Nanobody replacements at the surface of a phosphopantetheine binding protein

The target, a phosphopantetheine binding protein from Pseudomonadota: MNTTTVNQARDIVKKSIIDVLEIEEINNNDDFFNVGGCSLTALDVIEKINEQTGKKIPLREFLSDPTPDALAEILCDMKQ

The starting nanobody, numbered sequentially along the chain: QVQLVESGGGLVQAGGSLRLSCAASGSVSIIKIVGWYRQAPGKERELVAAIFISTGRTYYADSVKGRFTISRDNAKNTVYLQMNSLKPEDTAVYYCAAGLRGDGKEYWGQGTQVTVSS

This is the structural model for those sequences.
Amino acid sequence: MNTTTVNQARDIVKKSIIDVLEIEEINNNDDFFNVGGCSLTALDVIEKINEQTGKKIPLREFLSDPTPDALAEILCDMKQ
Amino acid sequence: QVQLVESGGGLVQAGGSLRLSCAASGSVSIIKIVGWYRQAPGKERELVAAIFISTGRTYYADSVKGRFTISRDNAKNTVYLQMNSLKPEDTAVYYCAAGLRGDGKEYWGQGTQVTVSS
């Protein structure tokens, strides 16, 4: 993705989670489920990230370690 | 406010088919995504399939790929789950859930029992 540093990927992930869950903030190591997420809202986050980056994280990978840090690393390692 | 009503559950022999319906009412124009979850006794609730209402994009859990098909009829505000080649392992309460635009909450139906006998 044209904006792909790990920091830029992390910011996209955090904003997407904040927007979908309508929370004020999320820390880089906060677990998505501990801040109110569920499987259906995870799909919504994946779609928002895909719209911004062209990269679609598989739900299984999202759910395995659903923190902004881990998801940013996944995005940086993925090809469009 | 959105209300979801599931129907179509029942008892079926292994290898058989059922079609579940999830009829939505209320503020249906803001529904973004509809999903089917299932929960078997002693297990956690799992997402089985989902569909994005505006685009028609779908998701399927690996355990049901090739056997289950989710679809929508936007004119009827209804989402369907066609379940083919049913196995005893598919026995569960199936719940319809909706995610809305501008609302971080999920809205749930009451569930419908699917029982697959061997």

None of these binders was made or tested, so every structure and binding effect described here is a computed prediction.

The first mutant changed the nanobody's Lys32 to Tyr and Gly104 to Lys. Lys32, in CDR1, had formed a salt bridge with the target's Asp44, while Gly104, in CDR3, only grazed the target's Leu21 and Thr41. The modelled interface was essentially unchanged, and the starting design remained the parent, the best design so far. Tyr32 rested against Asp44 without the charge pairing, and Lys104 made little contact. Elsewhere, the binder's Asp62 gained a salt bridge to the target's Arg60 and its Tyr37 lost a hydrogen bond to the backbone of the target's Leu40, so gains and losses may have cancelled.

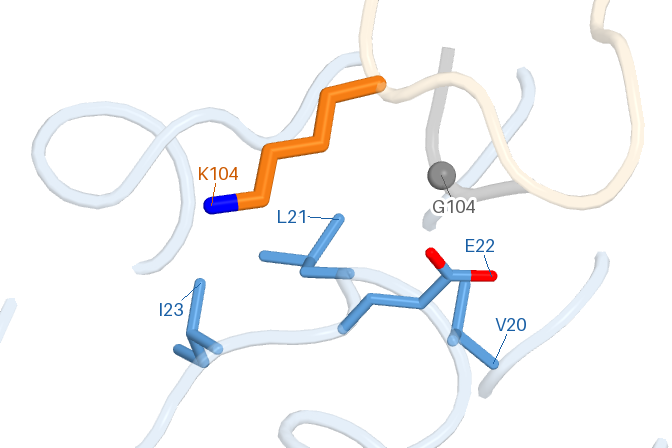
Gly104 to Lys near the target's Val20, Leu21, Glu22 and Ile23, with the old side chain in gray, the new one in orange and target residues in blue. Each close-up shows one of several predicted models, with close polar atoms joined by dashes; the text follows the consensus of the predictions, so the two can differ.

Next came Gly102 to Asn together with Gly104 to Trp, both in CDR3. Gly102 had been in faint contact with the target's Glu22, and Gly104 with Leu21 and Thr41. The pair was computed to be unfavorable and was dropped. No reliable bound structure emerged, leaving no contacts to explain why. Glycine permits backbone angles that other residues resist, and the loop may have needed that freedom.

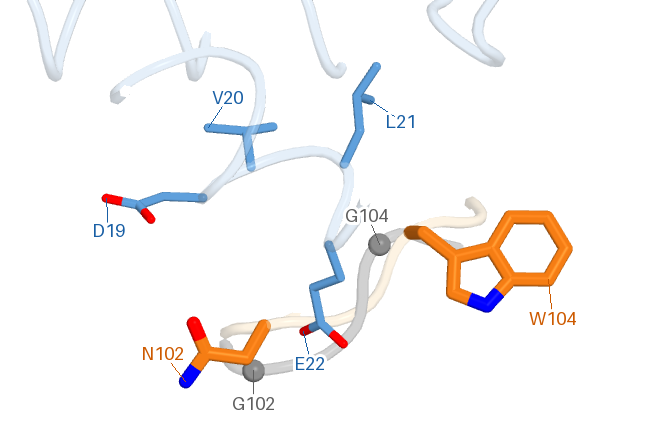
Gly104 to Trp and Gly102 to Asn, overlaid on the parent's pose beside the target's Asp19, Val20, Leu21 and Glu22.

In the same loop, a mutant combined Arg101 to Pro with Asp103 to Ser. Arg101 had no consistent partner on the target, and Asp103 brushed Glu22. The modelled interface improved, and this became the parent. Ser103 formed a backbone-to-backbone hydrogen bond with the target's Leu21 and also bonded to the backbone of its Val35, while the binder's Gly104 paired its backbone with the target's Gly36. These gains came with the loss of the Tyr37 hydrogen bond and of the contact between the binder's Glu106 and Leu40. Pro101 hardly touched the target. Proline may have steadied the loop while serine removed a negative charge near Glu22, but this mutant could not separate the effects.

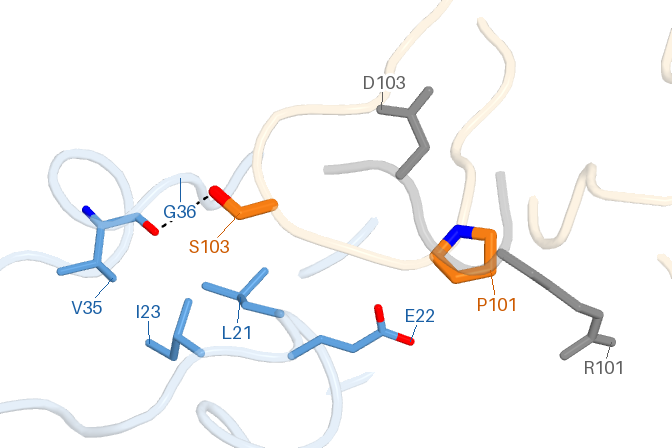
Asp103 to Ser and Arg101 to Pro near the target's Leu21, Glu22, Ile23, Val35 and Gly36, with the old binder overlaid on the new pose.

Gly35 to Thr in CDR1 was then paired with Ala50 to Gly in CDR2. Both small residues lay at the edge of contact with the target's Leu40, and Ala50 also skimmed Leu43. The modelled interface deteriorated sharply, and the parent stayed. The complex could not be placed with confidence, so the cause is uncertain. Threonine might have crowded the space for Leu40, or glycine might have loosened the strand beside it.

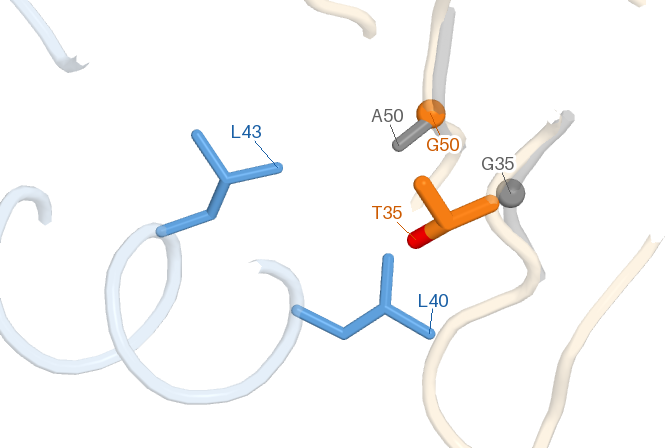
Gly35 to Thr and Ala50 to Gly, overlaid on the parent's pose with the target's Leu40 and Leu43.

Two aromatic residues of CDR2 were exchanged next, Phe52 to Leu and Tyr59 to Pro. Phe52 had lain across the target's Leu43, Asp44 and Glu47, and Tyr59 against its Leu43 and Leu59. This was computed to be strongly unfavorable and was discarded, again without a trustworthy bound structure. Both rings had covered helical surface on the target, and proline also suits a beta strand poorly, so lost packing and a distorted backbone were both plausible causes.

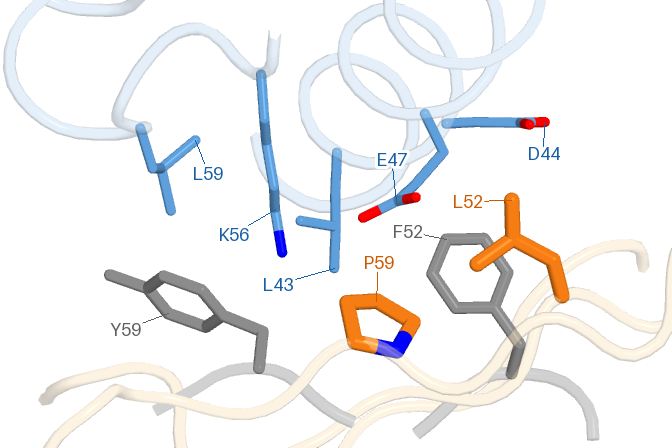
Phe52 to Leu and Tyr59 to Pro, shown with the target's Leu43, Asp44, Glu47, Lys56 and Leu59.

Another mutant carried Tyr59 to Trp and Gly102 to Val. In the parent, Tyr59 covered the target's Leu43 and Leu59, and Gly102 sat lightly against Val20, Leu21 and Glu22. The modelled interface deteriorated, so neither replacement was kept. Trp59 still reached both leucines, whereas Val102 pressed on Glu22 and the binder's Ser103 lost its bond to Val35. That pattern suggested a disturbed CDR3, though tryptophan could have contributed.

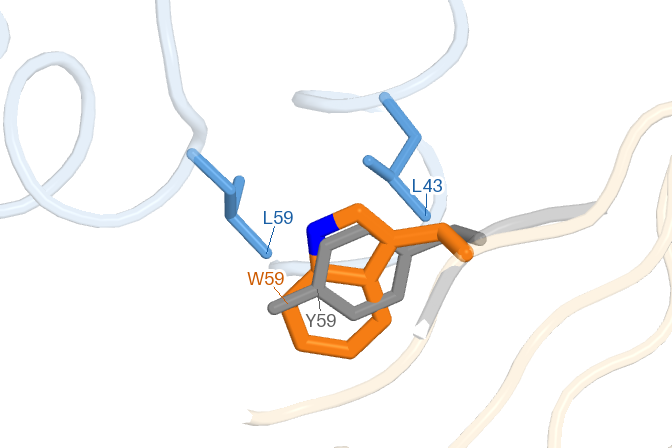
Tyr59 to Trp beside the target's Leu43 and Leu59.

Ser103 to Glu was tried alone, at the residue that bonded to the backbones of the target's Leu21 and Val35. The replacement was computed to be unfavorable, and serine stayed. Glu103 found no stable contact, the neighboring bond from Gly104 to Gly36 disappeared, and the framework's Leu47 left the target's Leu43, although Glu106 returned to Leu40. A longer, negatively charged side chain probably could not settle so close to the target's backbone and its acidic Glu22.

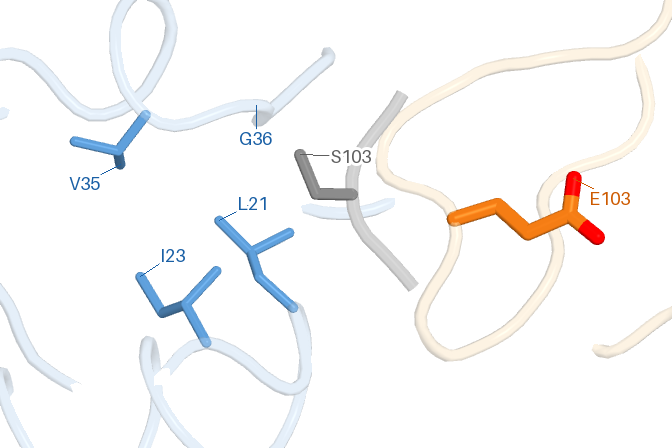
Ser103 to Glu with the target's Leu21, Ile23, Val35 and Gly36.

Back in CDR2, Arg57 to Thr changed a residue that leaned on the target's Glu47 and formed a salt bridge with it. The modelled interface improved, and Thr57 was carried forward. The threonine scarcely reached Glu47, so the contacts did not explain the gain. An exposed salt bridge can be worth little once the costs of shedding water and immobilizing a long side chain are paid, and threonine is well suited to beta strands.

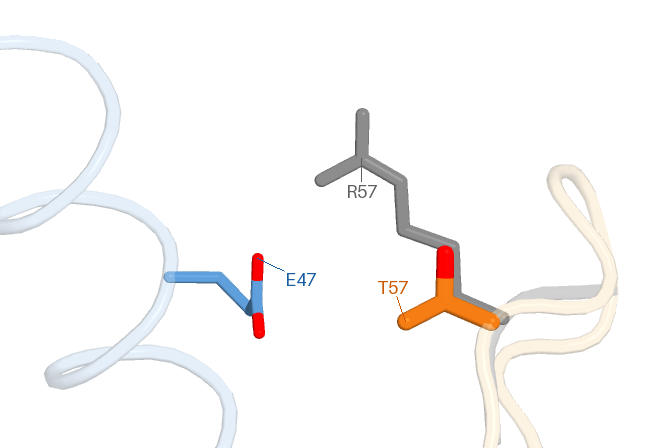
Arg57 to Thr next to the target's Glu47.

On this parent, Tyr59 to Ala removed the ring that spanned the target's Leu43 and Leu59. The result was a steep deterioration of the modelled interface, and tyrosine was retained. Ala59 touched Leu43 but fell short of the target's Leu59, and the binder's Leu47 lost its hold on Leu40. The ring apparently covered hydrophobic surface that a methyl group could not, and may have supported the framework packing nearby.

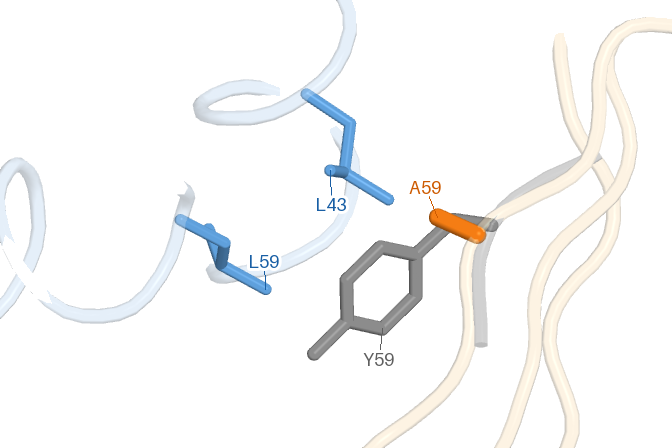
Tyr59 to Ala with the target's Leu43 and Leu59.

Ser103 to Asp and Gly104 to Arg then came together. Ser103 had been hydrogen bonded to the target's Leu21 and Val35, and Gly104 to Gly36. The combination was computed to be unfavorable and was set aside. Asp103 made no lasting contact, and Arg104 only skimmed the target's loops. A backbone bond that the parent's Gly102 had made with the target's Val20 was lost too. Either replacement could have lifted CDR3 out of hydrogen-bonding range.

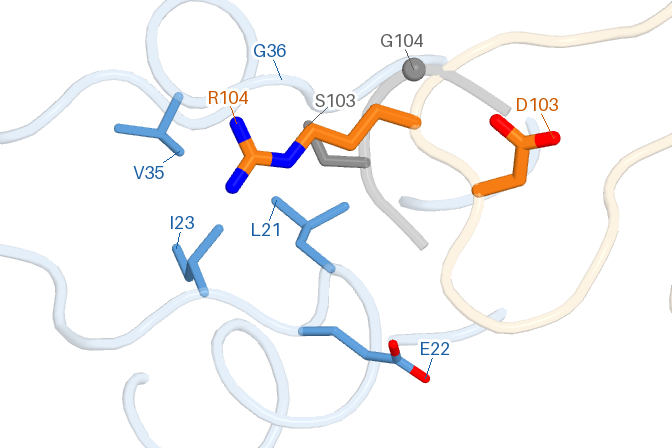
Ser103 to Asp and Gly104 to Arg near the target's Leu21, Glu22, Ile23, Val35 and Gly36, with the old binder overlaid on the new pose.

Near the start of CDR3, Gly99 to Val added a side chain where the binder had only grazed the target's Leu40. This was computed to be favorable, and the mutant became the parent. Val99 nestled against Leu40 and Thr41, probably filling a gap with a compact hydrophobic group. The binder's Ile33 took over from Lys32 in packing against Asp44, and Gly102 gave up its bond to Val20.

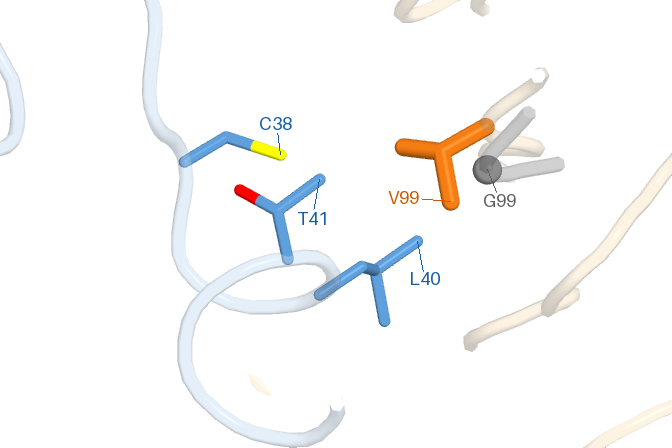
Gly99 to Val beside the target's Cys38, Leu40 and Thr41.

Val99 to Ile lengthened the side chain resting on Leu40 and Thr41 by one carbon. The modelled interface held about level, and valine stayed. Ile99 touched the same target residues, suggesting that the site accepted either branched hydrophobic side chain and had little use for the extra carbon.

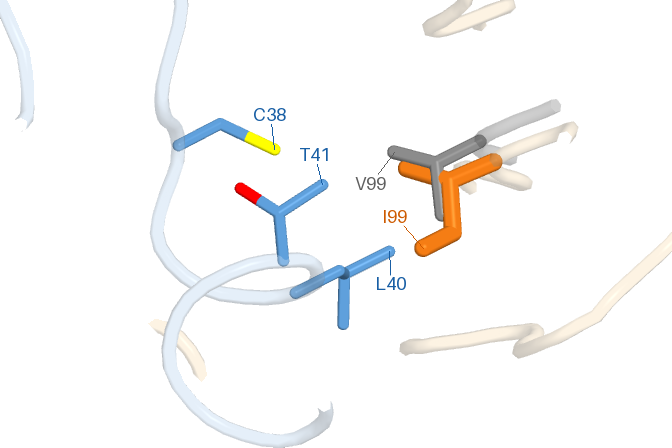
Val99 to Ile with the target's Cys38, Leu40 and Thr41.

Val99 to Arg put a long, charged residue at that same contact with Leu40 and Thr41. Here the modelled interface deteriorated severely, and the parent was kept. Arg99 still packed against both, but the bonds from Ser103 to Val35 and from Gly104 to Gly36 were gone. Arginine's length and charge likely fitted the space poorly and displaced the rest of the loop.

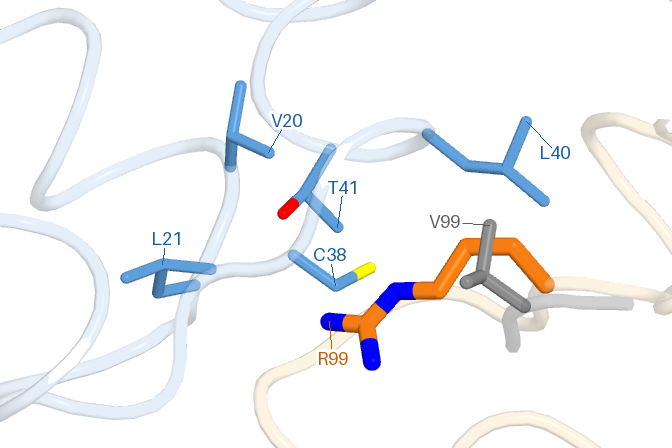
Val99 to Arg among the target's Val20, Leu21, Cys38, Leu40 and Thr41.

Gly102 to Ser altered the residue that lay loosely against the target's Val20, Leu21 and Glu22. It was computed to be highly unfavorable and was not adopted. Ser102 gained packing and a hydrogen bond with Glu22, yet Ser103 and Gly104 lost their bonds to Leu21, Val35 and Gly36. Since even this small side chain was costly, and the earlier mutants with Asn or Val here had also fared worse, the loop probably depended on glycine's size or backbone freedom.

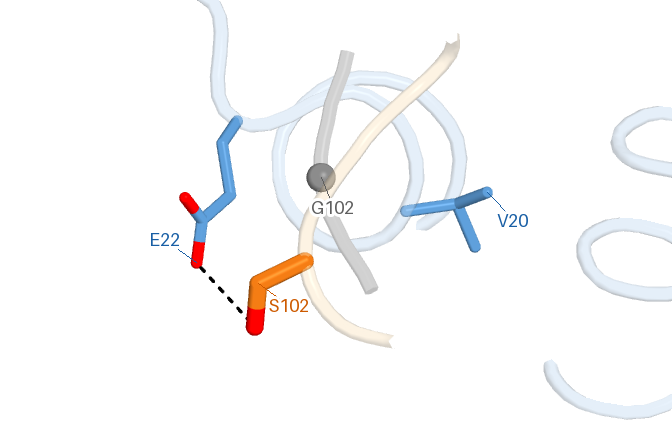
Gly102 to Ser near the target's Val20 and Glu22, with the old binder overlaid on the new pose.

A further CDR3 mutant joined Val99 to Lys with Lys105 to Arg. Val99 had sat on the target's Leu40 and Thr41, while Lys105 had no regular contact. The modelled interface deteriorated greatly, leaving the parent in place. Lys99 kept those partners and added Cys38, and Arg105 stayed clear of the target. The bonds to Val35 and Gly36 vanished just as they had with Arg99, which made the long, charged residue at position 99 the likelier cause.

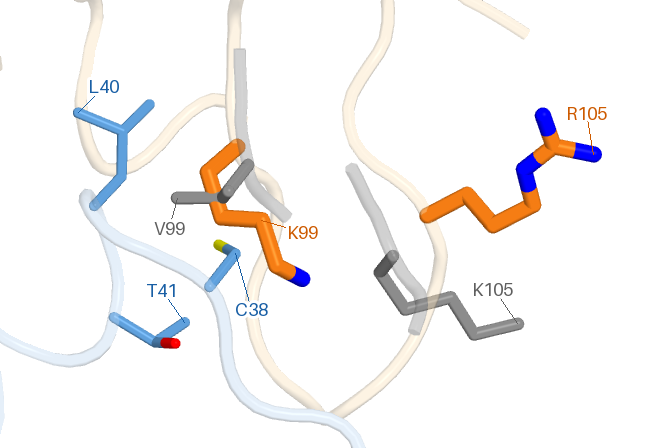
Val99 to Lys beside the target's Cys38, Leu40 and Thr41.

Tyr59 to Val was combined with Pro101 to Tyr. The original tyrosine bridged the target's Leu43 and Leu59, and the proline just brushed Glu22. The pair was computed to be markedly unfavorable and was rejected. Val59, like alanine before it, reached only Leu43. Tyr101 found no steady partner, and Ser103 and Gly104 lost their hydrogen bonds to the target, although Tyr37 regained its bond to Leu40. Each replacement may have harmed a different part of the interface.

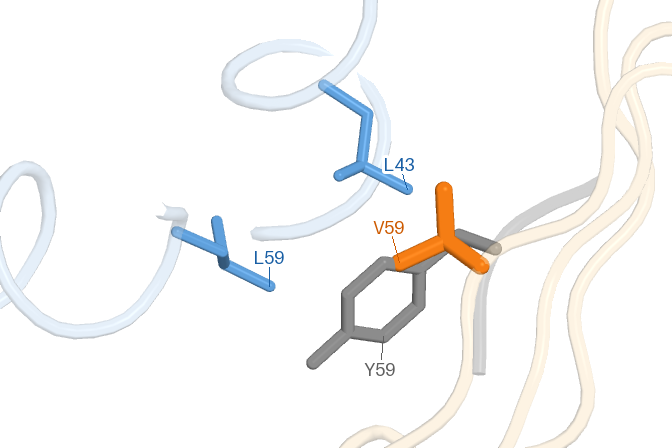
Tyr59 to Val with the target's Leu43 and Leu59.

Ser103 to Asp, on its own, restored the starting residue at the position bonded to the target's Leu21 and Val35. The modelled interface deteriorated, and serine was kept. Asp103 had no stable contact, and Gly104 parted from Gly36. This matched the glutamate result and indicated that serine mattered in its own right, even with Pro101 present, probably because it was small and uncharged.

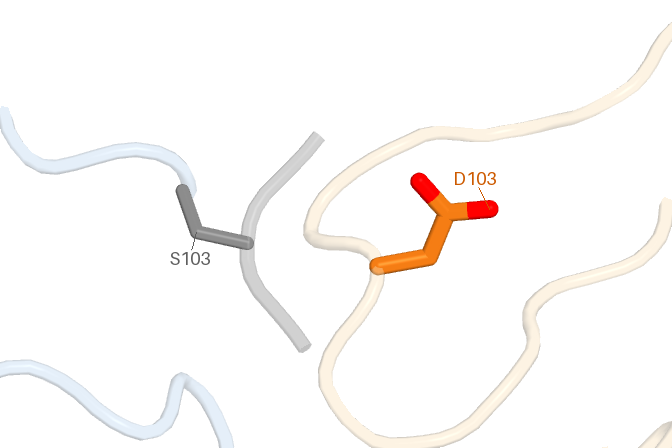
Ser103 to Asp, with the old binder overlaid on the new pose and no target residue near enough to draw.

Ala98 to Asn was tried with Gly102 to Arg, both in CDR3. Ala98 had lightly touched the target's Leu40, and Gly102 its Val20, Leu21 and Glu22. The mutant was computed to be very unfavorable and was not kept. Asn98 remained at the fringe of Leu40, while Arg102 packed on Glu22 and the hydrogen bonds of Ser103 and Gly104 were lost. The resemblance to the Ser102 mutant pointed to the missing glycine, though a cost from Asn98 could not be excluded.

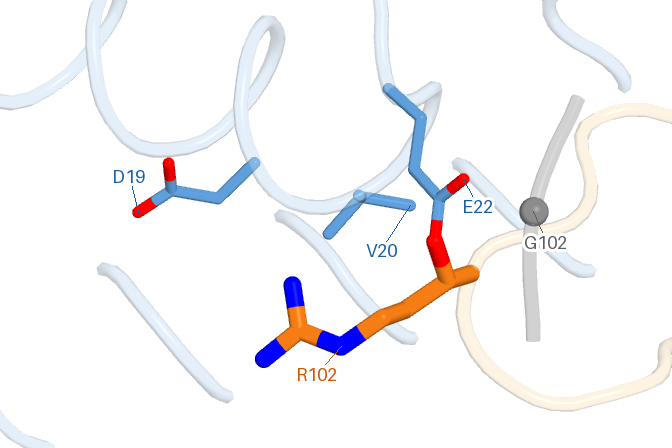
Gly102 to Arg near the target's Asp19, Val20 and Glu22, with the old binder overlaid on the new pose.

The best design overall carried Arg57 to Thr, Gly99 to Val, Arg101 to Pro and Asp103 to Ser. Its interface was modelled with confidence and was predicted to be far better than that of the starting nanobody.

Its sequence: QVQLVESGGGLVQAGGSLRLSCAASGSVSIIKIVGWYRQAPGKERELVAAIFISTGTTYYADSVKGRFTISRDNAKNTVYLQMNSLKPEDTAVYYCAAVLPGSGKEYWGQGTQVTVSS

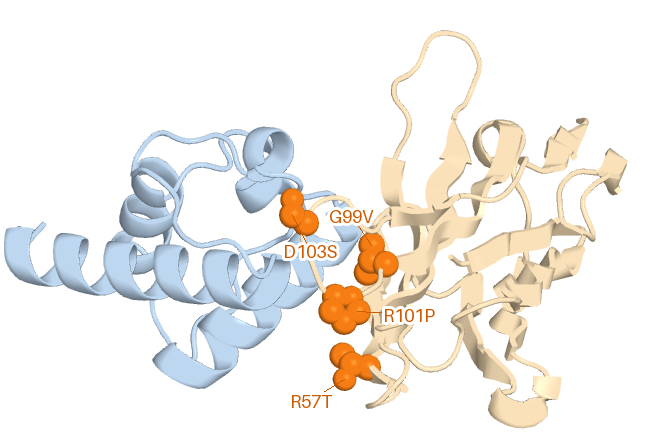
The whole final complex, with the target in pale blue, the binder in pale orange and the side chains that differ from the start as orange spheres.

For this target, the predictions favored hydrophobic cover over the helical surface around Leu40 and Leu43, supplied by the binder's Ile33, Tyr37, Leu47, Phe52 and Tyr59. Position 59 did best with tyrosine, whose ring also reached the target's Leu59, and position 99 with a branched hydrophobic residue, Val or Ile, against Leu40 and Thr41. The binder's Lys32 and Asp62 formed salt bridges with the target's Asp44 and Arg60, though their worth was never isolated, and threonine was preferred at position 57 despite giving up such a bridge.

The predictions also favored a CDR3 that lay close enough to bond with the target's backbone at Leu21, Val35 and Gly36, as it did with Pro101, Gly102, Ser103 and Gly104. They argued against short side chains at position 59, long positive ones at 99, acidic ones at 103 and any of the tested replacements for Gly102. A new side-chain contact was generally a poor trade in these models when it cost the loop its hydrogen bonds.